# Fitting a helical minibinder to a DUF4351 domain

A surface that mixes hydrophobic side chains with charges of both signs poses a double problem: a binder has to cover the nonpolar groups while leaving the charged ones either hydrated or paired. The target here, a DUF4351 domain-containing protein from Cyanophyceae (possibly a single domain of it), presented such a surface on its helices. All structures and binding effects below, however plausible, were computed rather than measured.

Target sequence: MQESVIYQDILLKGEQRGEKKEAVRFLQRQLNRRFGEIDSSIIERLRVLSTEQLEVLGEEFLDFTNVSDLVAWLEQNIKN

Starting minibinder, 68 residues: MSLEEAVREAREEALRRLYRLKRKGLISEKTIEAFMRALERLVARQGKRGVKPFMELVETFSEFMLEN

In silico complex, binder last:
């Protein structure tokens, strides 16, 4: 999210050792709300993102219209 | 419904939800200001179509913050 204060509240809601897990959990809820059930292989790719990448994805997601936009973003931003 | 009406309704609903969180001590005024800026940016990029992703964000955030 471009508004880092919102993202920091999400991270602070979680426990110290779970900051990234909480960010992934929040984003998964956004995705489920928009696209319904998301394949678990896609969810696992979210878990390898850095907290900075998760923040960027949260912002970019607001412009997505389908799950293929998410997959394309992940391919571009996760270097294999 | 006009863009202006849709944005006003979204702002009012978001403020109701976010101030409820603030009263519970879960967020600060700074967070509410950040949500208002996010609405402005989404509407600037997407027009009226930006209201839906904004309200989804508010609802998801509110549910998330209210969990134990």
């Amino acid at each position: 999210m471009q508004e880092s204060v919102i993202y920091q509240d999400i991270l602070l809601k979680g426990e110290q050792r779970g900051e990234k897990k909480e960010a992934v959990r929040f984003l998964q809820r956004q995705l489920n709300r928009r696209f319904g059930e998301i394949d678990s292989s896609i969810i696992e790719r979210l878990r390898v993102l850095s907290t900075e990448q998760l923040e960027v994805l949260g912002e970019e997601f607001l412009d997505f219209t389908n799950v293929s936009d998410l997959v394309a973003w992940l391919e571009q931003n996760i270097k294999n | 419904m006009s863009l202006e009406e849709a944005v006003r309704e979204a702002r009012e609903e978001a403020l109701r939800r976010l101030y409820r969180l603030k009263r519970k001590g879960l967020i600060s005024e700074k967070t509410i200001e950040a949500f208002m800026r996010a609405l402005e940016r989404l509407v600037a990029r997407q027009g009226k179509r930006g209201v839906k992703p904004f309200m989804e964000l508010v609802e998801t955030f509110s549910e998330f913050m209210l969990e134990n």

The site's hydrophobic residues included Ile6, Ile10, Phe26 and Leu62, accompanied by basic Arg25, Arg29 and Arg33 and acidic Asp9, Glu59 and Asp63. The starting binder met them with its second and third helices. In each round, a script applied mutations to the running best.

## Round 1: Ala38Ile/Arg41Lys

Ala38Ile/Arg41Lys left predicted affinity about the same, and the starting design remained the running best. On helix 2, Ile38 packed against target Glu3, which alanine had only grazed. Binder Arg41 had engaged target Gln2 and Glu59, whereas lysine formed a salt bridge with target Glu3. The gains and losses may have cancelled.

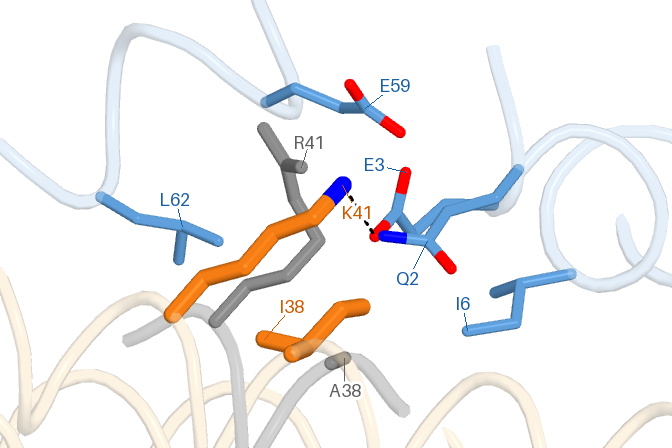
Arg41Lys and Ala38Ile near target Gln2, Glu3 and Glu59, with old side chains in gray, new ones in orange and target residues in blue. Here and below, any dashes link polar atoms that lie close in one sampled model; a bond that most other predictions lack is treated as absent in the text.

## Round 2: Ala38Ser/Glu59Thr

Ala38Ser/Glu59Thr roughly matched the running best in silico and was not kept. Binder Ser38 brushed target Leu62 instead of Glu3. On helix 3, Thr59 rested against target Arg33, which the glutamate had scarcely reached, but the added contact brought no evident benefit.

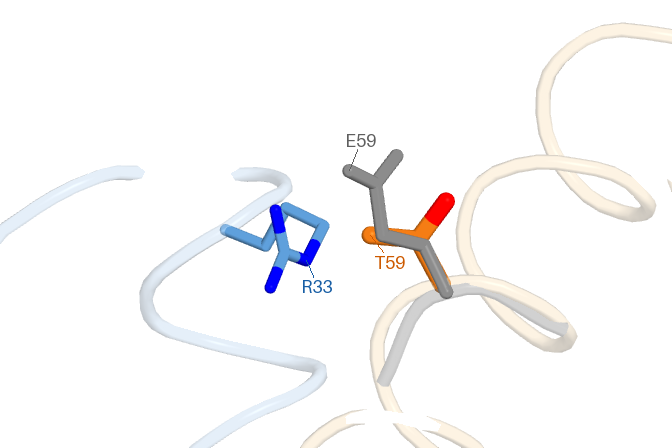
Binder mutation Glu59Thr beside target Arg33.

## Round 3: Phe35Trp/Phe64Trp

Phe35Trp/Phe64Trp underperformed in silico and was dropped. Binder Phe35 had covered target Ile6, while Phe64 on helix 3 lay among target Ile10, Lys13, Glu22, Arg25 and Phe26. The mutant could not be placed reliably on the target. One or both indole rings may have been too bulky for spaces that suited a phenyl ring.

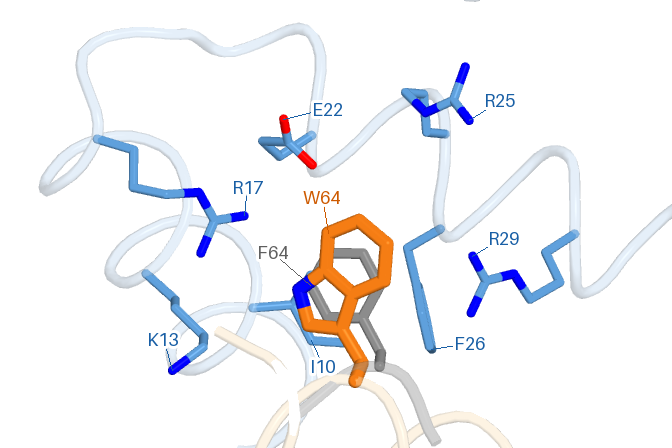
Phe64Trp among target Ile10, Lys13, Glu22, Arg25 and Phe26.

## Round 4: Lys30Asp/Arg41Lys

With Lys30Asp/Arg41Lys, predicted affinity was essentially unchanged, and the starting design stayed. Binder position 30, on helix 2, only skimmed target Val5 whichever charge it carried. Binder Lys41 again exchanged target Gln2 and Glu59 for a salt bridge to Glu3, suggesting that either basic side chain could find an acidic partner here.

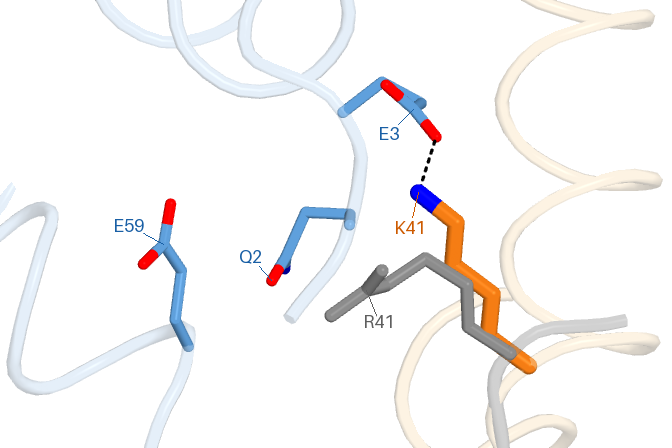
Arg41Lys with target Gln2, Glu3 and Glu59.

## Round 5: Glu59Asn/Glu63Arg

The modelled interface deteriorated with Glu59Asn/Glu63Arg, and the pair was discarded. Binder Glu63 had formed a salt bridge with target Arg33, with binder Glu59 at the edge of contact. No dependable binding geometry emerged for the mutant. Removing two acids and adding a cation beside an arginine plausibly turned attraction into repulsion.

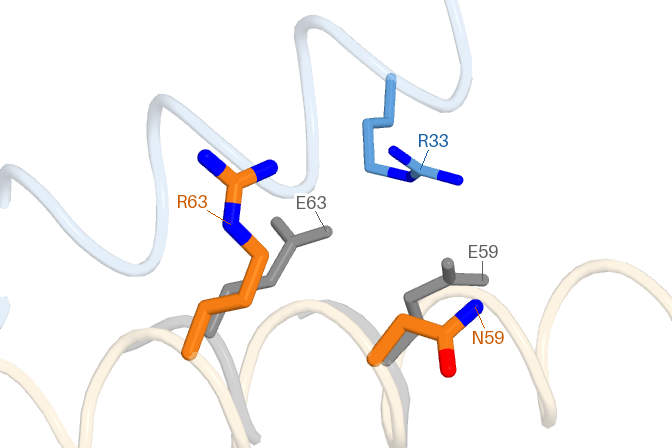
Binder mutations Glu63Arg and Glu59Asn around target Arg33.

## Round 6: Leu57Ala/Phe64Tyr

Leu57Ala/Phe64Tyr gave lower predicted affinity and was set aside. Both original helix 3 residues had leaned on target Phe26, and the mutant's placement was uncertain. Alanine may have left a cavity, or the tyrosine hydroxyl may have been costly to bury; the two effects could not be separated.

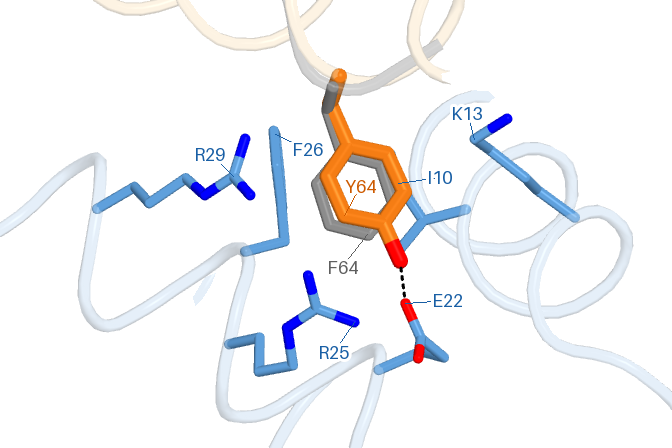
Phe64Tyr with target Ile10, Lys13, Arg25 and Phe26.

## Round 7: Ala34Arg/Met65Phe

Ala34Arg/Met65Phe outperformed the starting design in silico and became the running best. On helix 2, Ala34 had touched target Ile6; arginine instead reached target Ser4 and formed a salt bridge with Asp9. On helix 3, Phe65 lost methionine's backbone hydrogen bond to target Lys13 but spread its packing from that lysine onto target Asp9 and Ile10. The charge pair, the broader packing or both could have supplied the gain.

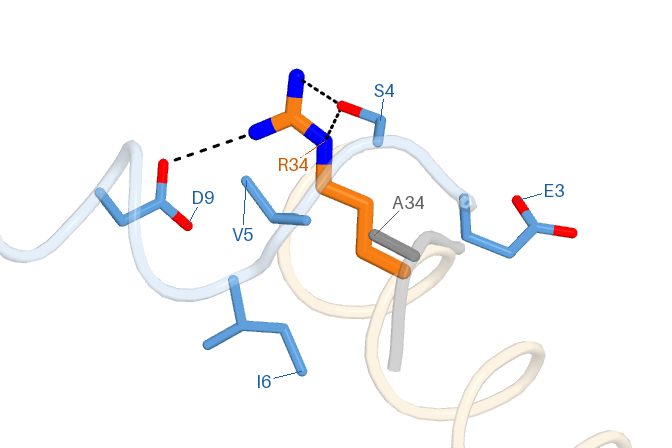
Ala34Arg near target Ser4, Ile6 and Asp9.

## Round 8: Arg37Val/Arg45Ala

Predicted affinity was far lower for Arg37Val/Arg45Ala, which was rejected. On helix 2, Arg45 had paired with target Asp63, while Arg37 had no consistent partner. The mutant found no convincing bound position. Loss of the salt bridge was a likely cause, although reduced positive charge or valine's poor helix propensity could also have contributed.

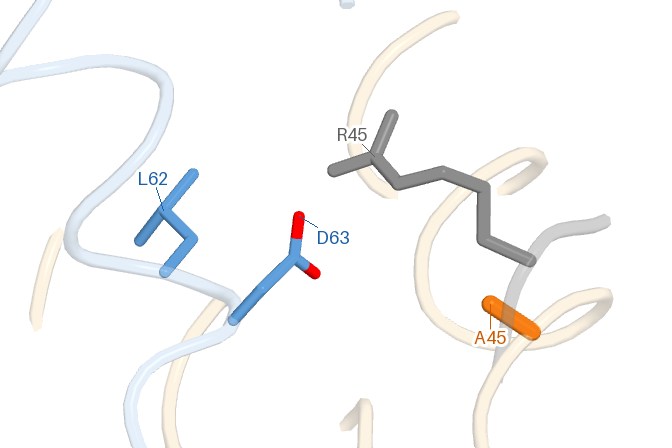
Arg45Ala beside target Leu62 and Asp63.

## Round 9: Leu57Tyr/Thr60Val

The modelled interface improved with Leu57Tyr/Thr60Val, and both helix 3 mutations were carried forward. Binder Leu57 had contacted target Phe26 and Leu62. Tyrosine kept these, extended to target Ile6 and Gln30, and made a backbone hydrogen bond with Gln30. Binder Val60 preserved threonine's packing against target Phe26, Arg29 and Gln30, and replaced its hydrogen bond to Arg33 with packing.

Elsewhere, binder Arg34 switched its salt bridge from target Asp9 to target Glu59, and binder Glu56 lost its bridge to target Arg34. Fuller coverage of the hydrophobic patch probably outweighed the polar losses.

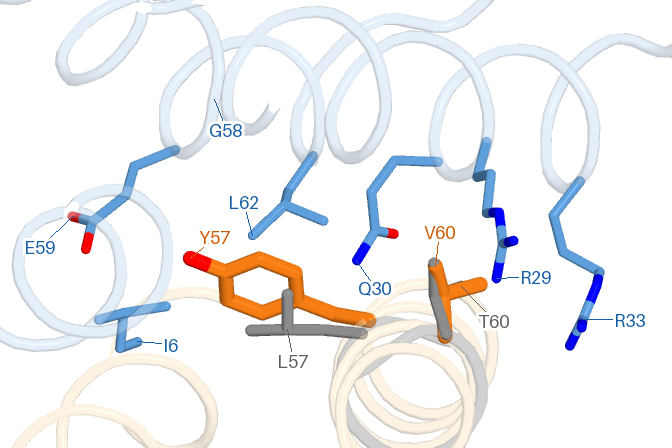
Leu57Tyr and Thr60Val with target Ile6, Arg29, Gln30, Arg33 and Leu62.

## Round 10: Arg34Gln/Leu42Lys

Arg34Gln/Leu42Lys underperformed severely in silico and was not retained. Binder Arg34 had lain against target Val5 and Ile6 while pairing with target Glu59, and Leu42, further along helix 2, had covered target Leu62. The mutant complex was too uncertain to interpret. A lysine facing leucine seemed chemically unfavorable, but the salt-bridging arginine was removed at the same time.

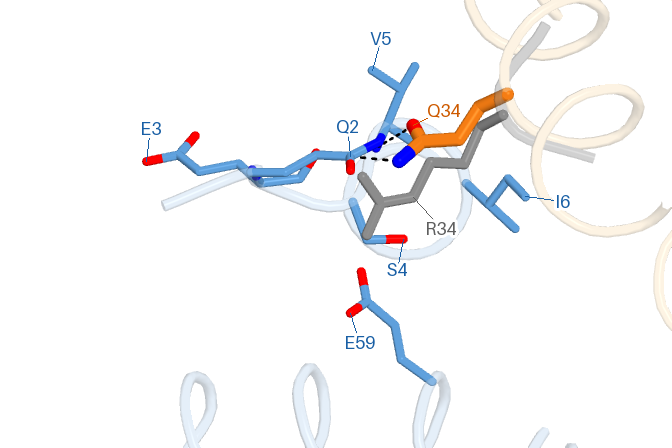
Binder mutation Arg34Gln near target Val5, Ile6 and Glu59.

## Round 11: Arg34His/Glu63Asp

Arg34His/Glu63Asp made little difference to predicted affinity, so the running best stood. Binder His34 retained target Ile6 and met target Glu59 through a hydrogen bond in place of the salt bridge. Binder Glu63 by now only grazed target Arg33, so the shorter aspartate had little to lose. Binder Thr31 and Tyr57 slipped off target Ile6 and Phe26, respectively, without apparent net cost.

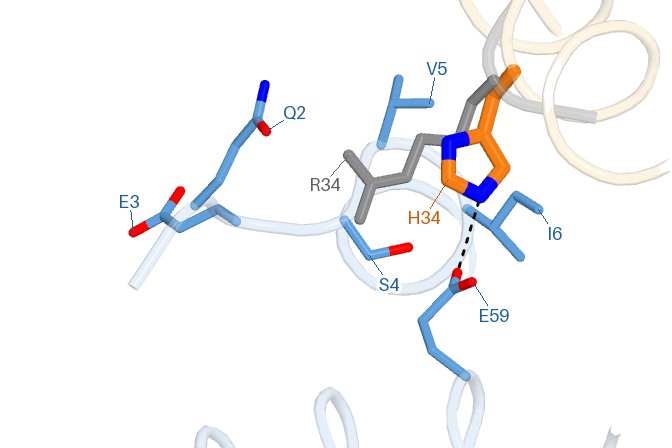
Binder mutation Arg34His with target Val5, Ile6 and Glu59.

## Round 12: Glu63Pro/Phe64Ile

With Glu63Pro/Phe64Ile the modelled interface deteriorated sharply, and neither mutation was kept. Binder Phe64 had been nested between target Ile10, Phe26 and the surrounding charged side chains. No trustworthy complex was obtained afterward. Proline could have distorted helix 3, and branched isoleucine may have been a poor substitute for the flat ring.

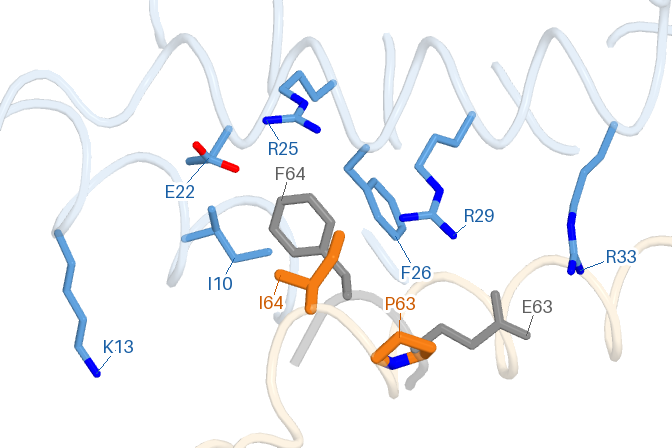
Phe64Ile and Glu63Pro near target Ile10, Phe26, Arg29 and Arg33.

## Round 13: Tyr57Phe/Val60Thr

Tyr57Phe/Val60Thr had much lower predicted affinity and was dropped. Binder Phe57 kept tyrosine's packing partners and added target Tyr7, but lacked the backbone hydrogen bond with target Gln30. Binder Thr60 regained its hydrogen bond to target Arg33 in place of packing. These modest changes did not readily explain so large a loss, although the result suggested that the tyrosine hydroxyl, the nonpolar valine or both mattered.

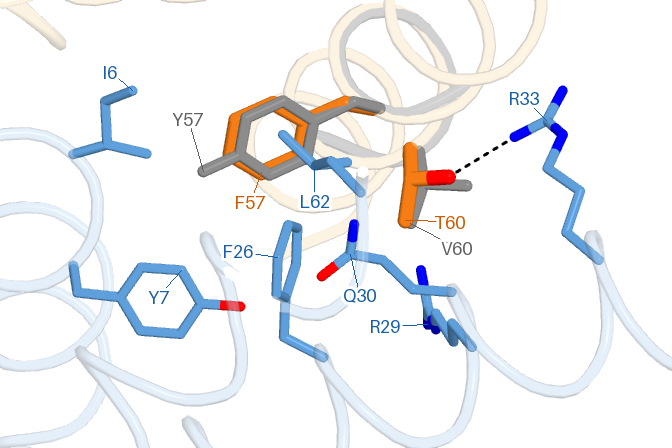
Tyr57Phe and Val60Thr with target Tyr7, Phe26, Gln30 and Arg33.

## Round 14: Ala38Ile/Glu40Arg

Predicted affinity was higher with Ala38Ile/Glu40Arg, which became the running best. Binder Ile38 packed against target Glu59, where alanine had made no lasting contact. Binder Tyr57 also gained target Phe61, while binder Phe64 lost target Glu22. Position 40 on helix 2 had no steady partner before or after, though its charge reversal might have favored the target's acidic residues from a distance. Ile38 had brought no gain in round 1, in a different background, so it could not take sole credit.

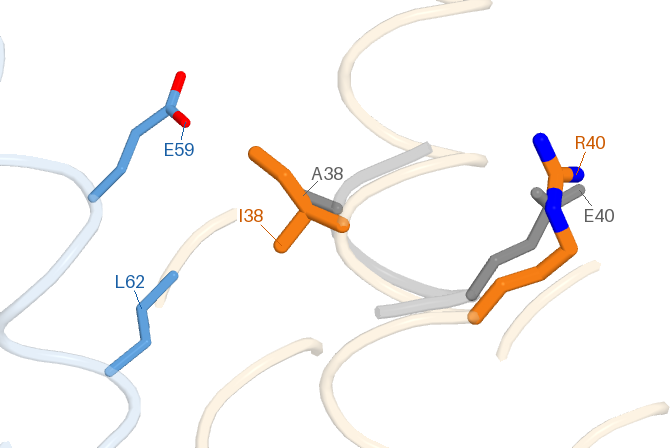
Ala38Ile and Glu40Arg with target Glu59 and Leu62.

## Round 15: Arg34Asn/Phe65Lys

Arg34Asn/Phe65Lys outperformed the running best in silico and replaced it. Binder Asn34 gave up the salt bridge to target Glu59 and settled against target Val5 and Ile6. Binder Phe65 had by this stage lost consistent contact, whereas lysine paired with target Asp9 despite lying near the like charge of target Lys13. Leu26, in a binder loop, also gained a backbone hydrogen bond with that target lysine. These new polar contacts may have accounted for the improvement.

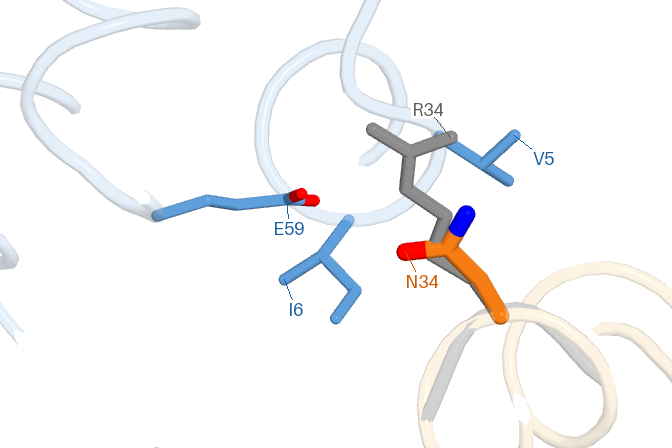
Binder mutation Arg34Asn near target Val5, Ile6 and Glu59, with the old binder superimposed on the new pose.

## Round 16: Leu3Glu/Asn34Arg

Leu3Glu/Asn34Arg performed on a par with the running best in silico and was not adopted. Position 3, on helix 1, stayed out of the interface. Binder Arg34 recovered its bridge to target Glu59 as binder Arg41 lost its own, suggesting competition for one partner. Since restoring arginine cost so little, Lys65 looked the likelier source of the previous gain, though it was not tested alone.

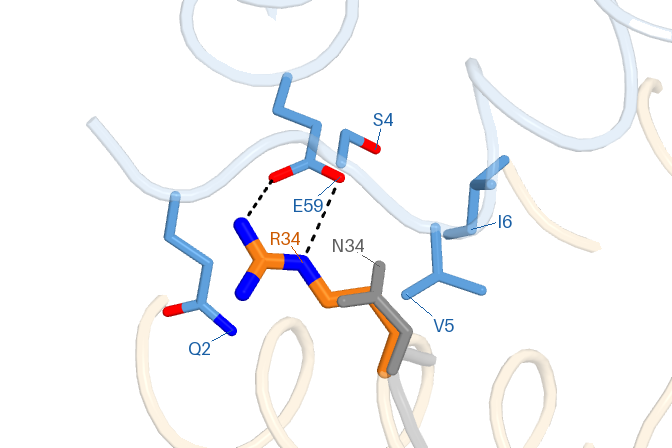
Asn34Arg beside target Val5, Ile6 and Glu59.

## Round 17: Val60Tyr/Phe64Val

Val60Tyr/Phe64Val underperformed by a wide margin in silico and was discarded. Binder Val60 had fitted against target Arg29, Gln30 and Arg33, and binder Phe64 against target Ile10, Arg25, Phe26 and Arg29. The mutant had no well-defined binding mode. Swapping large and small side chains on adjacent helical turns probably crowded one site and underfilled the other.

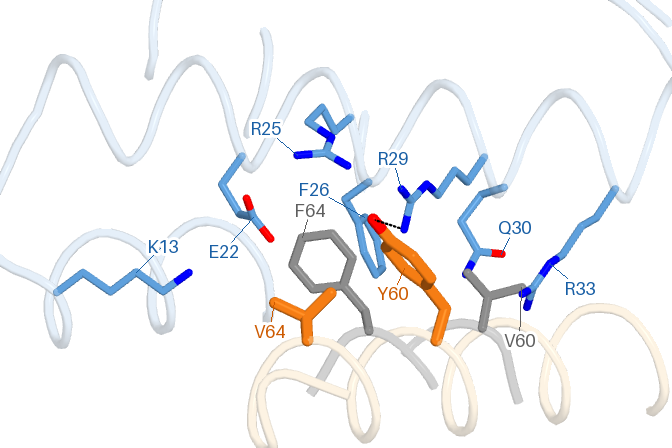
Val60Tyr and Phe64Val among target Arg25, Phe26, Arg29, Gln30 and Arg33.

## Round 18: Asn34Asp/Leu42Tyr

The modelled interface deteriorated greatly with Asn34Asp/Leu42Tyr, leaving the running best in place. Binder Asp34 hydrogen-bonded to the backbone of target Val5 and Ile6 but brought a negative charge close to target Glu59. Binder Tyr42 still contacted target Leu62, while binder Arg41 lost its hydrogen bond to the backbone of target Glu59. Repulsion, the larger ring or both may have outweighed the new hydrogen bonds.

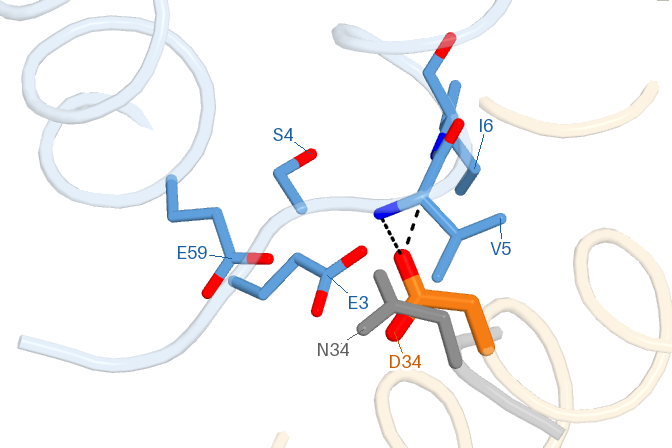
Asn34Asp with target Val5, Ile6 and Glu59.

## The final design

The overall best was the design from round 15, which differed from the start by Ala34Asn/Ala38Ile/Glu40Arg/Leu57Tyr/Thr60Val/Met65Lys. It far outperformed the starting design in silico, and its interface was predicted with confidence.

Final sequence: MSLEEAVREAREEALRRLYRLKRKGLISEKTIENFMRILRRLVARQGKRGVKPFMEYVEVFSEFKLEN

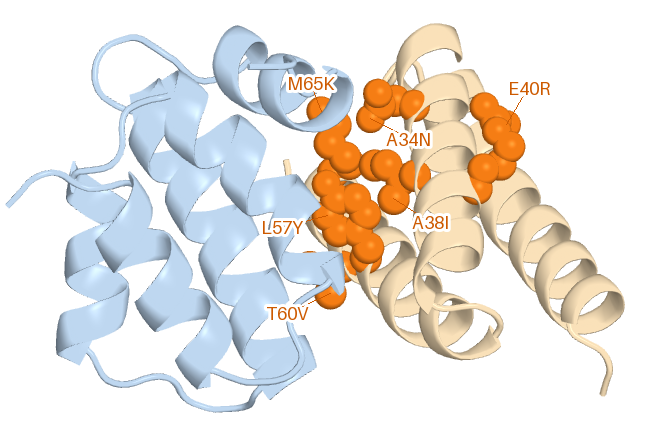
The whole final complex, with the target in pale blue, the binder in pale orange and side chains that differ from the start as orange spheres.

## What this target wants from a binder

The predictions favored a closely fitted, largely nonpolar face on helix 3. Binder Tyr57, Phe61 and Phe64 together covered target Ile6, Ile10 and Phe26, with the tyrosine also hydrogen-bonding to the backbone of target Gly58. Compact binder Val60 lay against target Arg29, Gln30 and Arg33. On helix 2, Phe35 and Leu42 extended the nonpolar coverage over target Ile6 and Leu62, and binder Ile38 packed against target Glu59.

Around this core, the predictions favored complementary charges: binder Arg37, Arg41 and Arg45 facing target Glu59 and Asp63, binder Glu59 and Glu67 facing target Arg25, Arg29 and Arg33, and binder Lys65 facing target Asp9. Binder position 34 was permissive, with asparagine, arginine and histidine all tolerated.

Because mutations came in pairs, the changes to avoid remained inferences. Every variant that replaced binder Phe64 or Leu42 had lower predicted affinity. So did those that removed Arg37 and Arg45 together, exchanged Tyr57 and Val60 for phenylalanine and threonine, or included aspartate at binder position 34, tyrosine at 60, or arginine or proline at 63.